Interviewer: The target is a HIT domain-containing protein from Alphaproteobacteria: MAFQLDPRLEADTVSLTQRGMIDIRMMRDARYHWLVLVPQIENAVEWFDLPDVAARALFTTAQESAQRLQALTRADKMNIAALGNMVAQLHVHVIARHIGDAAWPAPVWGVGDAGAFDAAGLKDRMTALRGIL

The starting antibody Fv, numbered sequentially along each chain, is: VH: DVQLQESGPSLVKPSQTLSLTCSVTGDSINNRSVSWIRKFPGNRLEYMGYVSYEGLTFYNPSLKSRISITRDTSKNQYYLDLNSVTTEDTATYYCANVGLDYWGQGTLVTVSA VL: DIVLTQSPATLSVTPGNSVSLSCRASQSVRYRLHWYQQKSHESPRLLIKYVDELLSGIPSRFSGSGSGTDFTLSINSVETEDFGMYFCQQRSEELFTFGGGTKLEIK

In silico complex, binder last:
């Protein structure tokens, strides 16, 4: 069967664009500028499950999107992580971090509740992120 | 909204330990890091350090041998201990969140024999 | 340590006039430069983060500019409530440092 995005990733994110086989999405959490990169490779769970070309494409996309996201947001740090304990389908987070953001200095997981976007805020965020990707 | 309030003695003798408490209230604080900042006579501000909710610390190297910043998450309280004080430690002491967008009112501590 | 030098130390101004306050860093802090206001008997108040981003509730007569080592806080048409101390702060390194301040006072 063809690649299918995990339902939890689909529920928690919004599609922004694609770069080759890499689906570039944003997290539905207004507290952060937060990208989620999903290689559209069937049965990929770990990075080392990817064909060599896809693995390098994921790395290159993570590196480039992190640099561009830092420039857009003036982030103090970028966090890049692949965390699959709850959602096993391979996905890579690229998160702009600012001193004093909700979880600082901790990773964003397990800290408070996601911030809701209103419709205008979501549209503005999507436009800004698409403009750098 | 987050509110921070410093409390502790206003007078400390030289060579003793200055101990202050920051009490934090508000609906967004349980996972926030707290900083301590002091303002000397003459308006010089000095960042002293922070403690994260998880217990990670950073201390200003100039204070590292004398400073301890701790917390009690069950009370939403954060503590500053500064050992072996001298009159040069006389200052107004503030607690703030690590982003420094929320500050306590400050408490003046005088170190005098 | 990164040293921030603010000038002038004191600035006397008649309300309605505009002013600029200078902050110079001993090495580049890129865009990690912030501005605070402290009025008499009050705690410092963050006005501007990342050179030019006004915090919510800060009047638009305040603005920031600069990059690297040279930064400016501008106040267009100073109001009586604006008198007090102004500090710059860098967060380029884990040790935050503040400038010595500029006192804005009535002429």
């Amino acid at each position: 069967m063809a690649f299918q995005l995990d339902p939890r990733l689909e529920a928690d994110t919004v599609s922004l664009t694609q770069r080759g086989m890499i689906d570039i999405r944003m997290m539905r959490d207004a507290r952060y500028h937060w990208l989620v990169l999903v290689p559209q490779i069937e049965n990929a769970v770990e990075w080392f499950d990817l064909p060599d070309v896809a693995a390098r494409a994921l790395f290159t996309t993570a590196q480039e999107s992190a640099q561009r996201l830092q420039a857009l947001t003036r982030a103090d740090k970028m966090n890049i992580a692949a965390l699959g304990n709850m959602v096993a389908q391979l996905h890579v987070h690229v998160i702009a971090r600012h001193i004093g953001d909700a979880a600082w200095p901790a990773p964003v997981w397990g800290v408070g509740d996601a911030g809701a976007f209103d419709a205008a805020g979501l549209k503005d965020r999507m436009t800004a992120l698409r403009g750098i990707l | 909204d987050v509110q921070l309030q410093e409390s502790g003695p206003s007078l400390v003798k030289p060579s003793q330990t200055l101990s202050l408490t920051c009490s934090v209230t508000g609906d967004s604080i349980n996972n926030r890091s707290v900083s301590w900042i002091r303002k000397f006579p003459g308006n010089r501000l000095e960042y002293m350090g922070y403690v994260s909710y998880e217990g990670l610390t950073f201390y200003n190297p100039s204070l590292k041998s004398r400073i301890s910043i701790t917390r009690d998450t069950s009370k939403n309280q954060y503590y500053l201990d500064l050992n072996s004080v001298t009159t040069e430690d006389t200052a107004t002491y503030y607690c703030a969140n690590v982003g420094l967008d929320y500050w306590g009112q400050g408490t003046l501590v005088t170190v005098s024999a | 340590d990164i040293v921030l030098t603010q000038s002038p130390a004191t600035l006397s101004v008649t309300p309605g006039n505009s002013v600029s306050l200078s902050c110079r860093a001993s090495q580049s802090v890129r865009y990690r430069l912030h501005w605070y206001q402290q009025k008499s008997h009050e705690s410092p108040r963050l006005l501007i983060k990342y050179v030019d981003e006004l915090l919510s509730g800060i009047p638009s007569r305040f603005s920031g500019s600069g990059s690297g080592t040279d930064f400016t806080l501008s106040i267009n048409s100073v109001e009586t409530e604006d008198f007090g101390m102004y500090f710059c702060q860098q967060r380029s390194e884990e040790l935050f440092t503040f400038g010595g301040g500029t006192k804005l006072e009535i002429k």

Designer: Every structure and change in binding described here is predicted, not measured.

Interviewer: What happens with heavy-chain Gly99Ile in CDR-H3, plus light-chain Arg32Lys in CDR-L1 and Glu53Asp in CDR-L2?

Designer: That mutant is expected to be a far weaker binder, so the starting design remains the parent. In the parent, light-chain Arg32 and Glu53 form salt bridges with target Asp76 and Arg74 respectively, and heavy-chain Gly99 grazes target Ile99 and Gly100. Isoleucine might crowd that spot, but the mutant cannot be placed reliably, and no substitution can be singled out.

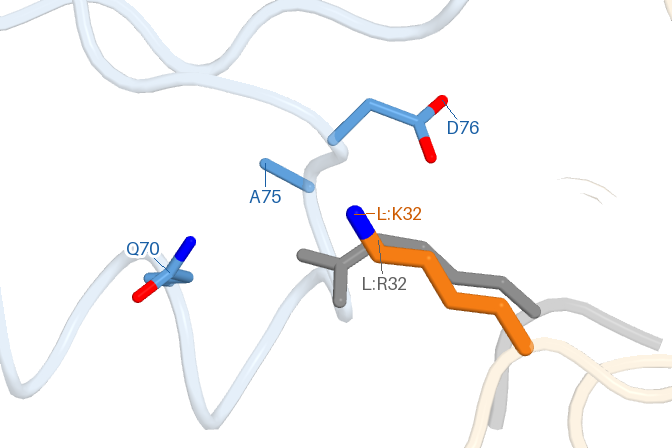
Light-chain Arg32Lys near target Gln70, Ala75 and Asp76, with the old side chain gray, the new one orange and target residues blue. Here and below, any dashes link polar atoms that lie close in one sampled model; the discussion ignores those that don't recur across predictions.

Interviewer: And light-chain Glu53Asp alone?

Designer: It is predicted to be harmless, with no real gain, so the parent stays. The shorter aspartate loses the salt bridge to target Arg74 while keeping the negative charge. That direct contact appears dispensable.

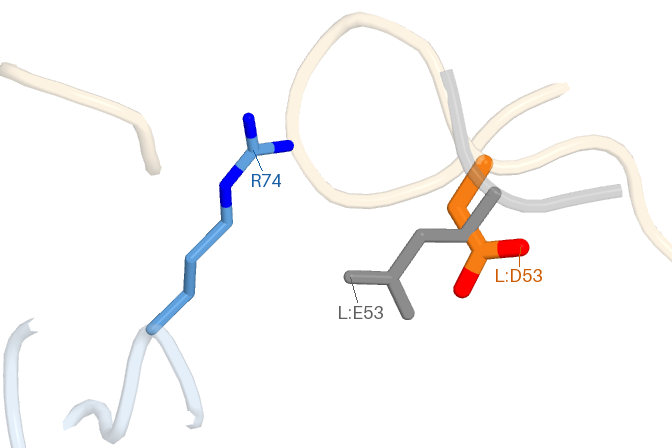
Light-chain Glu53Asp beside target Arg74.

Interviewer: What about light-chain Glu53Gln?

Designer: The modelled interaction gets weaker, and glutamate stays. Glutamine is similar in length but neutral, and only brushes target Arg74. Since aspartate also loses the salt bridge and is tolerated, I infer that negative charge near this arginine matters more than the bridge itself.

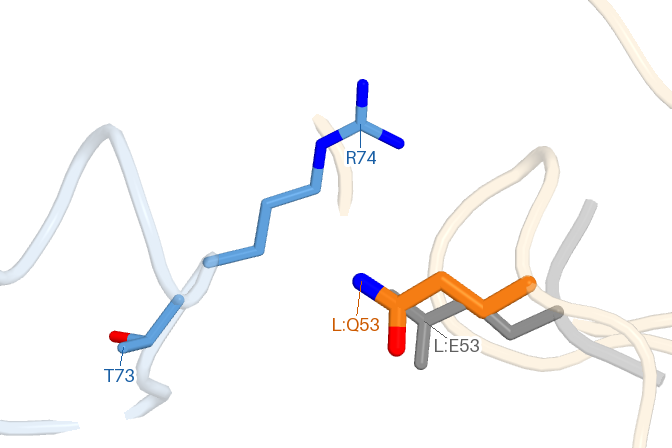
Light-chain Glu53Gln with target Thr73 and Arg74.

Interviewer: How about heavy-chain Asn30Asp in CDR-H1, with Ser52Gly and Tyr53Ser in CDR-H2?

Designer: Together they are predicted to be helpful, and this becomes the parent. Heavy-chain Tyr53 has no stable contact, whereas the serine rests against target Ala103 and makes a backbone-to-backbone hydrogen bond with target Trp104. Heavy-chain position 52 eases off target Pro105, and position 30 stays out of contact.

Nearby, heavy-chain Glu54 now meets target Val111 and heavy-chain Leu56 meets target Pro105 and Ala106, though heavy-chain Val98 loses target Trp104. Smaller side chains may let CDR-H2 settle against this target loop, but the credit belongs to the set.

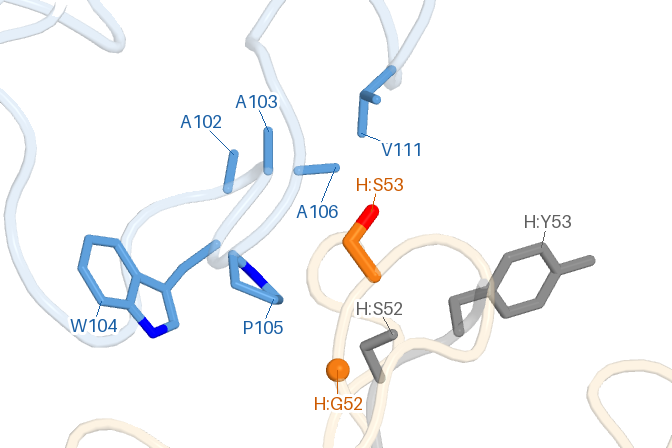
Heavy-chain Tyr53Ser and Ser52Gly with target Ala103, Trp104, Pro105 and their neighbours.

Interviewer: Suppose heavy-chain Gly52Ser and Glu54Phe come with light-chain Glu53Gln?

Designer: By the model, that mutant is far less likely to bind, and it is dropped. No dependable complex emerges. It removes the heavy-chain glutamate lying against target Ala106 and Val111, along with the light-chain charge beside target Arg74. The glutamine is already unfavorable alone, and what the other substitutions add is unresolved.

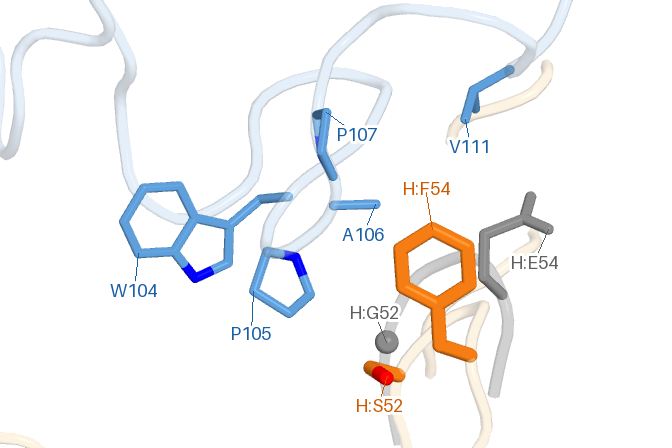
Heavy-chain Glu54Phe and Gly52Ser near target Trp104 through Pro107 and Val111.

Interviewer: What about heavy-chain Tyr50Val and Gly52Leu in CDR-H2, with light-chain Tyr50Glu in CDR-L2 and Phe96Tyr in CDR-L3?

Designer: The combination is predicted to be very harmful, so the parent stands. In the parent, heavy-chain Tyr50 lies against target Pro105, while light-chain Tyr50 hydrogen-bonds to target Asp76 and presses against it and His98. A glutamate there could repel the aspartate, though without a trustworthy structure that is conjecture.

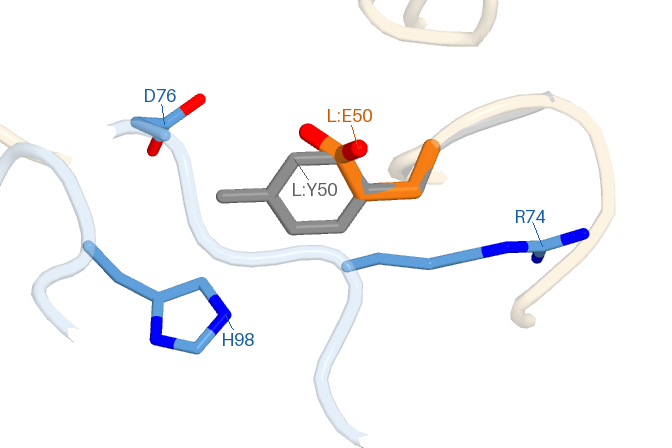
Light-chain Tyr50Glu laid onto the parent's pose, with target Arg74, Asp76 and His98.

Interviewer: And heavy-chain Asn31Gln in CDR-H1 and Gly99Ala, with light-chain Tyr31Val in CDR-L1?

Designer: The modelled interaction is about unchanged, and none is carried forward. Light-chain Tyr31 leans on target Arg74 and hydrogen-bonds to the backbone of target Ala75, whereas valine only skims the arginine. Heavy-chain position 31 loses a faint contact with target Ala102, and the alanine grazes the target much as glycine does. The contacts don't explain why losing the tyrosine costs so little.

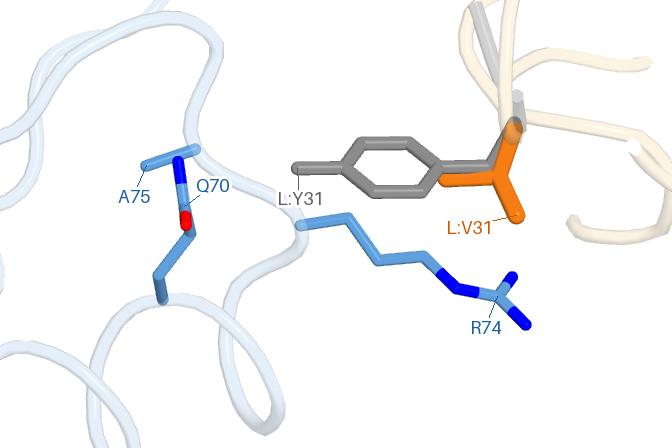
Light-chain Tyr31Val with target Gln70, Arg74 and Ala75.

Interviewer: How do heavy-chain Tyr50Lys and Ser53Phe fare with light-chain Tyr31Met?

Designer: A much weaker binder is expected, and the parent is kept. The mutant has no convincing placement. Phenylalanine puts bulk back where heavy-chain Ser53 approaches target Ala103 and Trp104, which might obstruct the backbone hydrogen bond. However, the tyrosines resting on target Pro105 and Arg74 disappear too.

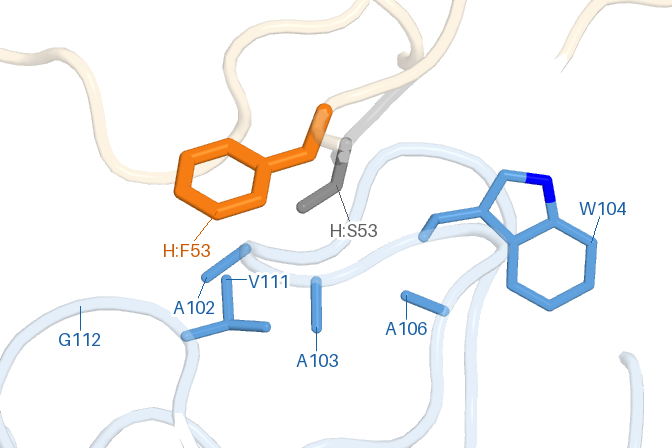
Heavy-chain Ser53Phe laid onto the parent's pose, near target Ala103, Trp104 and Val111.

Interviewer: What follows from heavy-chain Leu56Arg with light-chain Tyr31Arg, Asp52Leu and Glu53Asp?

Designer: Binding becomes far less likely, by the model, so these are discarded. How the mutant would sit is uncertain. It removes light-chain Asp52, a CDR-L2 salt-bridge partner of target Arg74, and puts a positive charge near that arginine. It also replaces the leucine on target Pro105 and Ala106 with a charged residue. Any of these could contribute.

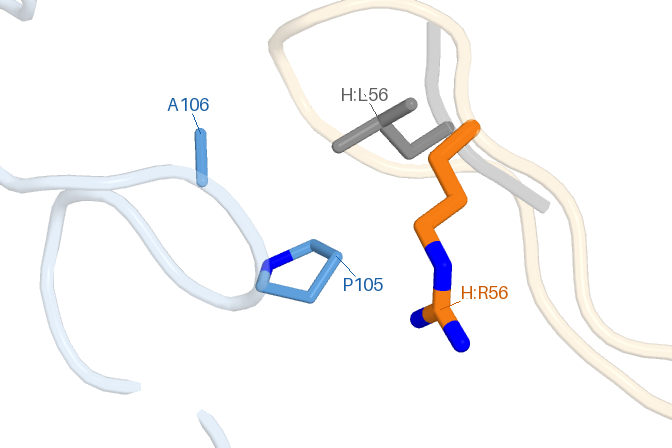
Heavy-chain Leu56Arg laid onto the parent's pose, beside target Pro105 and Ala106.

Interviewer: And heavy-chain Gly52Leu with light-chain Tyr50His?

Designer: The pair is predicted to be very harmful, and the parent stays. Leucine may not fit where glycine skims target Trp104 and Pro105, and histidine may not reproduce tyrosine's hydrogen bond to target Asp76. No reliable arrangement is available to settle it.

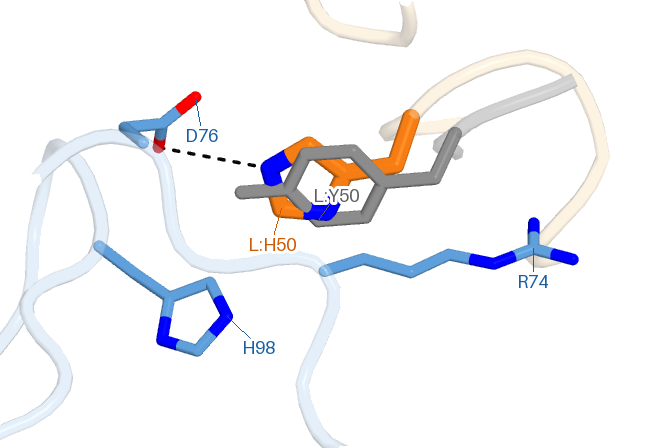
Light-chain Tyr50His with target Arg74, Asp76 and His98.

Interviewer: What does heavy-chain Val98Leu do in CDR-H3?

Designer: This mutant is expected to be a stronger binder and becomes the parent. Valine rests on target Gly100, and leucine keeps that contact while also reaching target Trp104. The substitution is isolated, and its benefit plausibly comes from the longer hydrophobic side chain meeting the tryptophan.

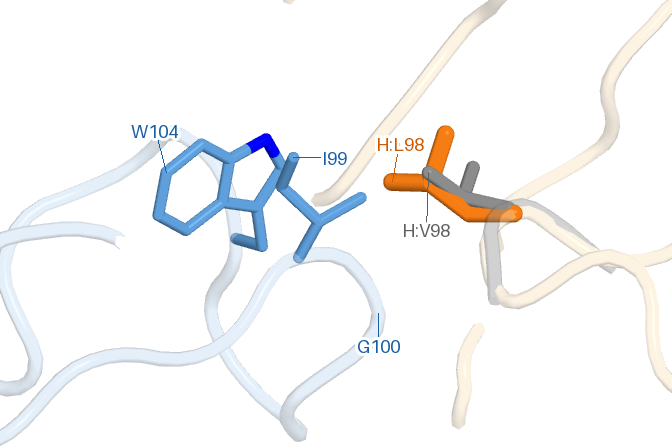
Heavy-chain Val98Leu with target Ile99, Gly100 and Trp104.

Interviewer: Take heavy-chain Phe58Lys in CDR-H2 and Gly99Ala, with light-chain Glu93Val and Phe96Tyr in CDR-L3. What happens?

Designer: The modelled interaction gets stronger, and all are carried forward. Light-chain Glu93 has no lasting contact, but valine nestles against target Lys77 and Trp104. Heavy-chain position 58 stays out of contact, heavy-chain Ala99 only grazes the target, and light-chain Tyr96 still sits on target Ile99.

Elsewhere, heavy-chain Tyr50 gains a hydrogen bond to target Trp104, light-chain Arg30 gains one to target Gln70, and light-chain Tyr31 settles against target Ala75. Light-chain Arg32 gives up its salt bridge and hydrogen bond with target Asp76. The valine's nonpolar contact is a tempting explanation, but it isn't isolated.

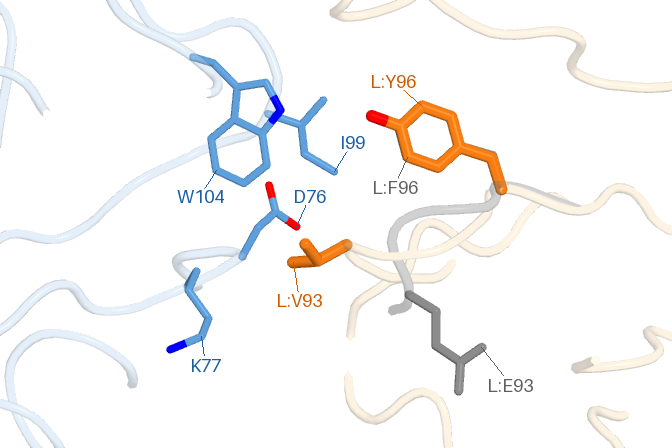
Light-chain Glu93Val and Phe96Tyr near target Asp76, Lys77, Ile99 and Trp104, with the earlier binder laid onto the new pose.

Interviewer: How about heavy-chain Leu56Thr?

Designer: It is predicted to be harmful, so leucine stays. Leucine covers target Pro105 and Ala106, while threonine reaches only the proline. Heavy-chain Glu54 picks up that alanine, and heavy-chain Ser53 gains a hydrogen bond to the backbone of target Ala103, apparently without compensating. This patch seems to prefer a larger nonpolar partner.

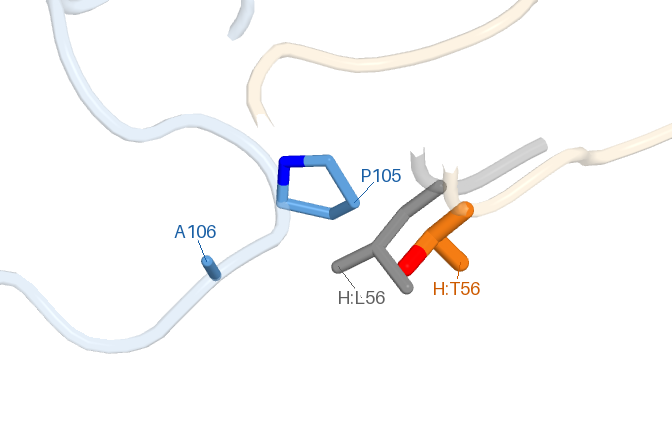
Heavy-chain Leu56Thr beside target Pro105 and Ala106.

Interviewer: And light-chain Ser92Thr with Tyr96Phe, both in CDR-L3?

Designer: That mutant is more likely to bind, by the model, and becomes the parent. Threonine brushes target Ile99 as serine does, and either aromatic ring rests against it. Heavy-chain Leu98 now reaches that isoleucine too, which may mean a snugger hydrophobic fit. The substituted residues' own contacts don't explain the gain.

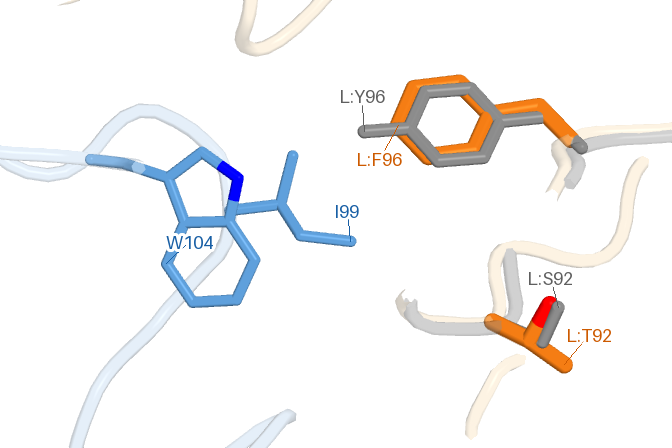
Light-chain Tyr96Phe and Ser92Thr with target Ile99 and Trp104.

Interviewer: What about light-chain Tyr50Leu, together with Arg91Val in CDR-L3?

Designer: The modelled interaction gets much weaker, and neither is kept. Leucine retains the contacts with target Arg74, including a hydrogen bond from its backbone, but loses tyrosine's hydrogen bond to target Asp76 and its packing against Asp76 and His98. Light-chain position 91 makes only glancing contact either way.

Light-chain Arg32 regains its salt bridge, yet heavy-chain Tyr50 and Leu98 stop pressing against target Trp104. I suspect the missing tyrosine, although the valine could contribute.

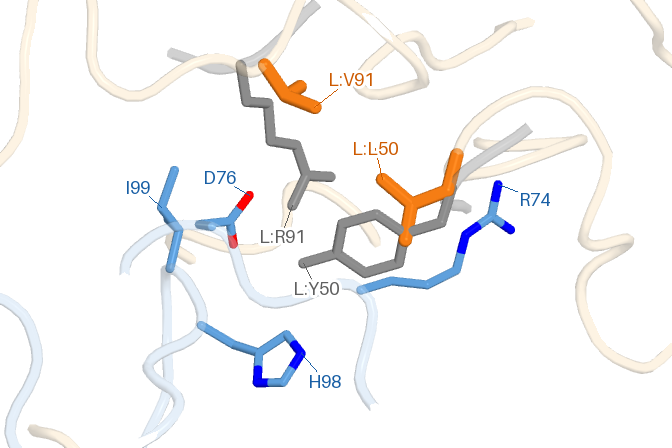
Light-chain Tyr50Leu and Arg91Val with target Arg74, Asp76, His98 and Ile99.

Interviewer: And light-chain Asp52Leu by itself?

Designer: It is expected to give a weaker binder, so aspartate stays. The salt bridge to target Arg74 gives way to a faint touch. Light-chain Tyr50 also loses its backbone hydrogen bond to that arginine, and light-chain Tyr31 its packing against target Ala75. The aspartate seems both to pair with the charge and to steady its neighbours.

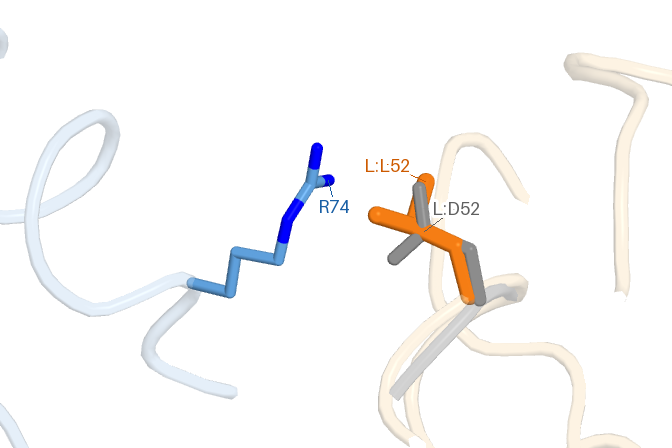
Light-chain Asp52Leu beside target Arg74.

Interviewer: How does heavy-chain Tyr50Leu fare with light-chain Tyr50Val and Glu53Tyr?

Designer: Together they are predicted to be very harmful, and the parent stands. The heavy-chain leucine keeps target Pro105 but loses Trp104. The light-chain valine keeps target Arg74 but loses Asp76 and His98, and light-chain Tyr53 cannot replace the salt bridge. Aromatic surface, hydrogen bonds and charge vanish together, so their shares are unknown.

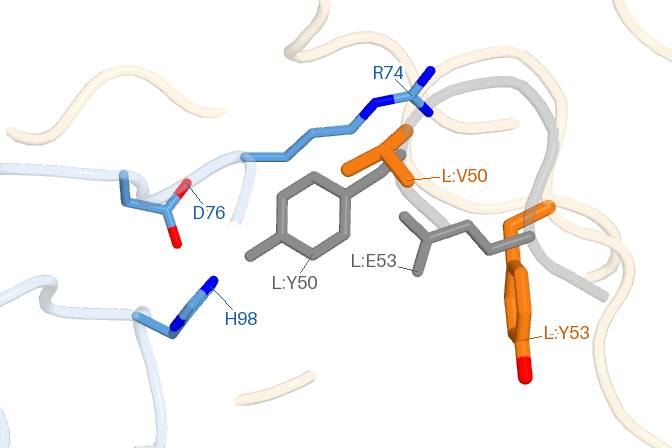
Light-chain Tyr50Val and Glu53Tyr with target Arg74, Asp76 and His98.

Interviewer: Which design comes out best overall?

Designer: The current parent, which is expected to be a far stronger binder than the starting antibody. It carries heavy-chain Asn30Asp, Ser52Gly, Tyr53Ser, Phe58Lys, Val98Leu and Gly99Ala, with light-chain Ser92Thr and Glu93Val. Its sequence is: VH: DVQLQESGPSLVKPSQTLSLTCSVTGDSIDNRSVSWIRKFPGNRLEYMGYVGSEGLTKYNPSLKSRISITRDTSKNQYYLDLNSVTTEDTATYYCANLALDYWGQGTLVTVSA VL: DIVLTQSPATLSVTPGNSVSLSCRASQSVRYRLHWYQQKSHESPRLLIKYVDELLSGIPSRFSGSGSGTDFTLSINSVETEDFGMYFCQQRTVELFTFGGGTKLEIK

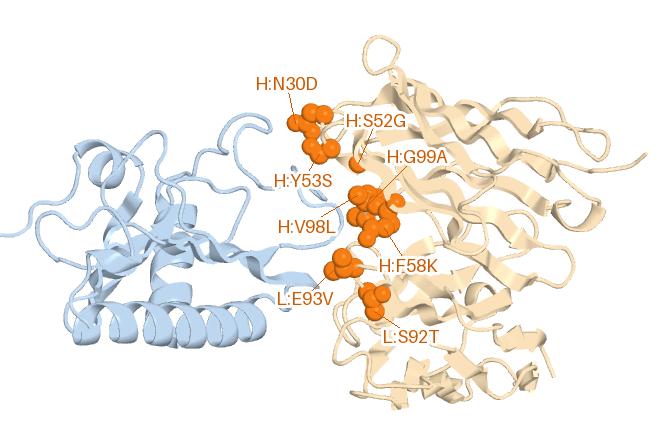
The whole final complex, with the target pale blue, the binder pale orange and side chains that differ from the start as orange spheres.

Interviewer: What does this target want from a binder?

Designer: Around target Ile99 and Trp104 through Ala106, the predictions favor nonpolar side chains with enough reach. The clearest cases are leucines at heavy-chain positions 56 and 98. Heavy-chain Tyr50 and light-chain Val93 and Phe96 complete that surface, and small residues at heavy-chain positions 52 and 53 appear to allow backbone pairing, though those preferences rest on combined substitutions.

Beside target Arg74, the predictions favor negative charge, with aspartate at light-chain position 52 and either acidic residue at 53. They also favor keeping light-chain Tyr50 against target Asp76 and His98. Every mutant replacing it fares far worse, although each carries other substitutions.

They argue against neutralizing those light-chain acids or trading heavy-chain Leu56 for a smaller polar residue and, less certainly, against adding bulk at heavy-chain positions 52 and 53 or removing Tyr50 from either chain.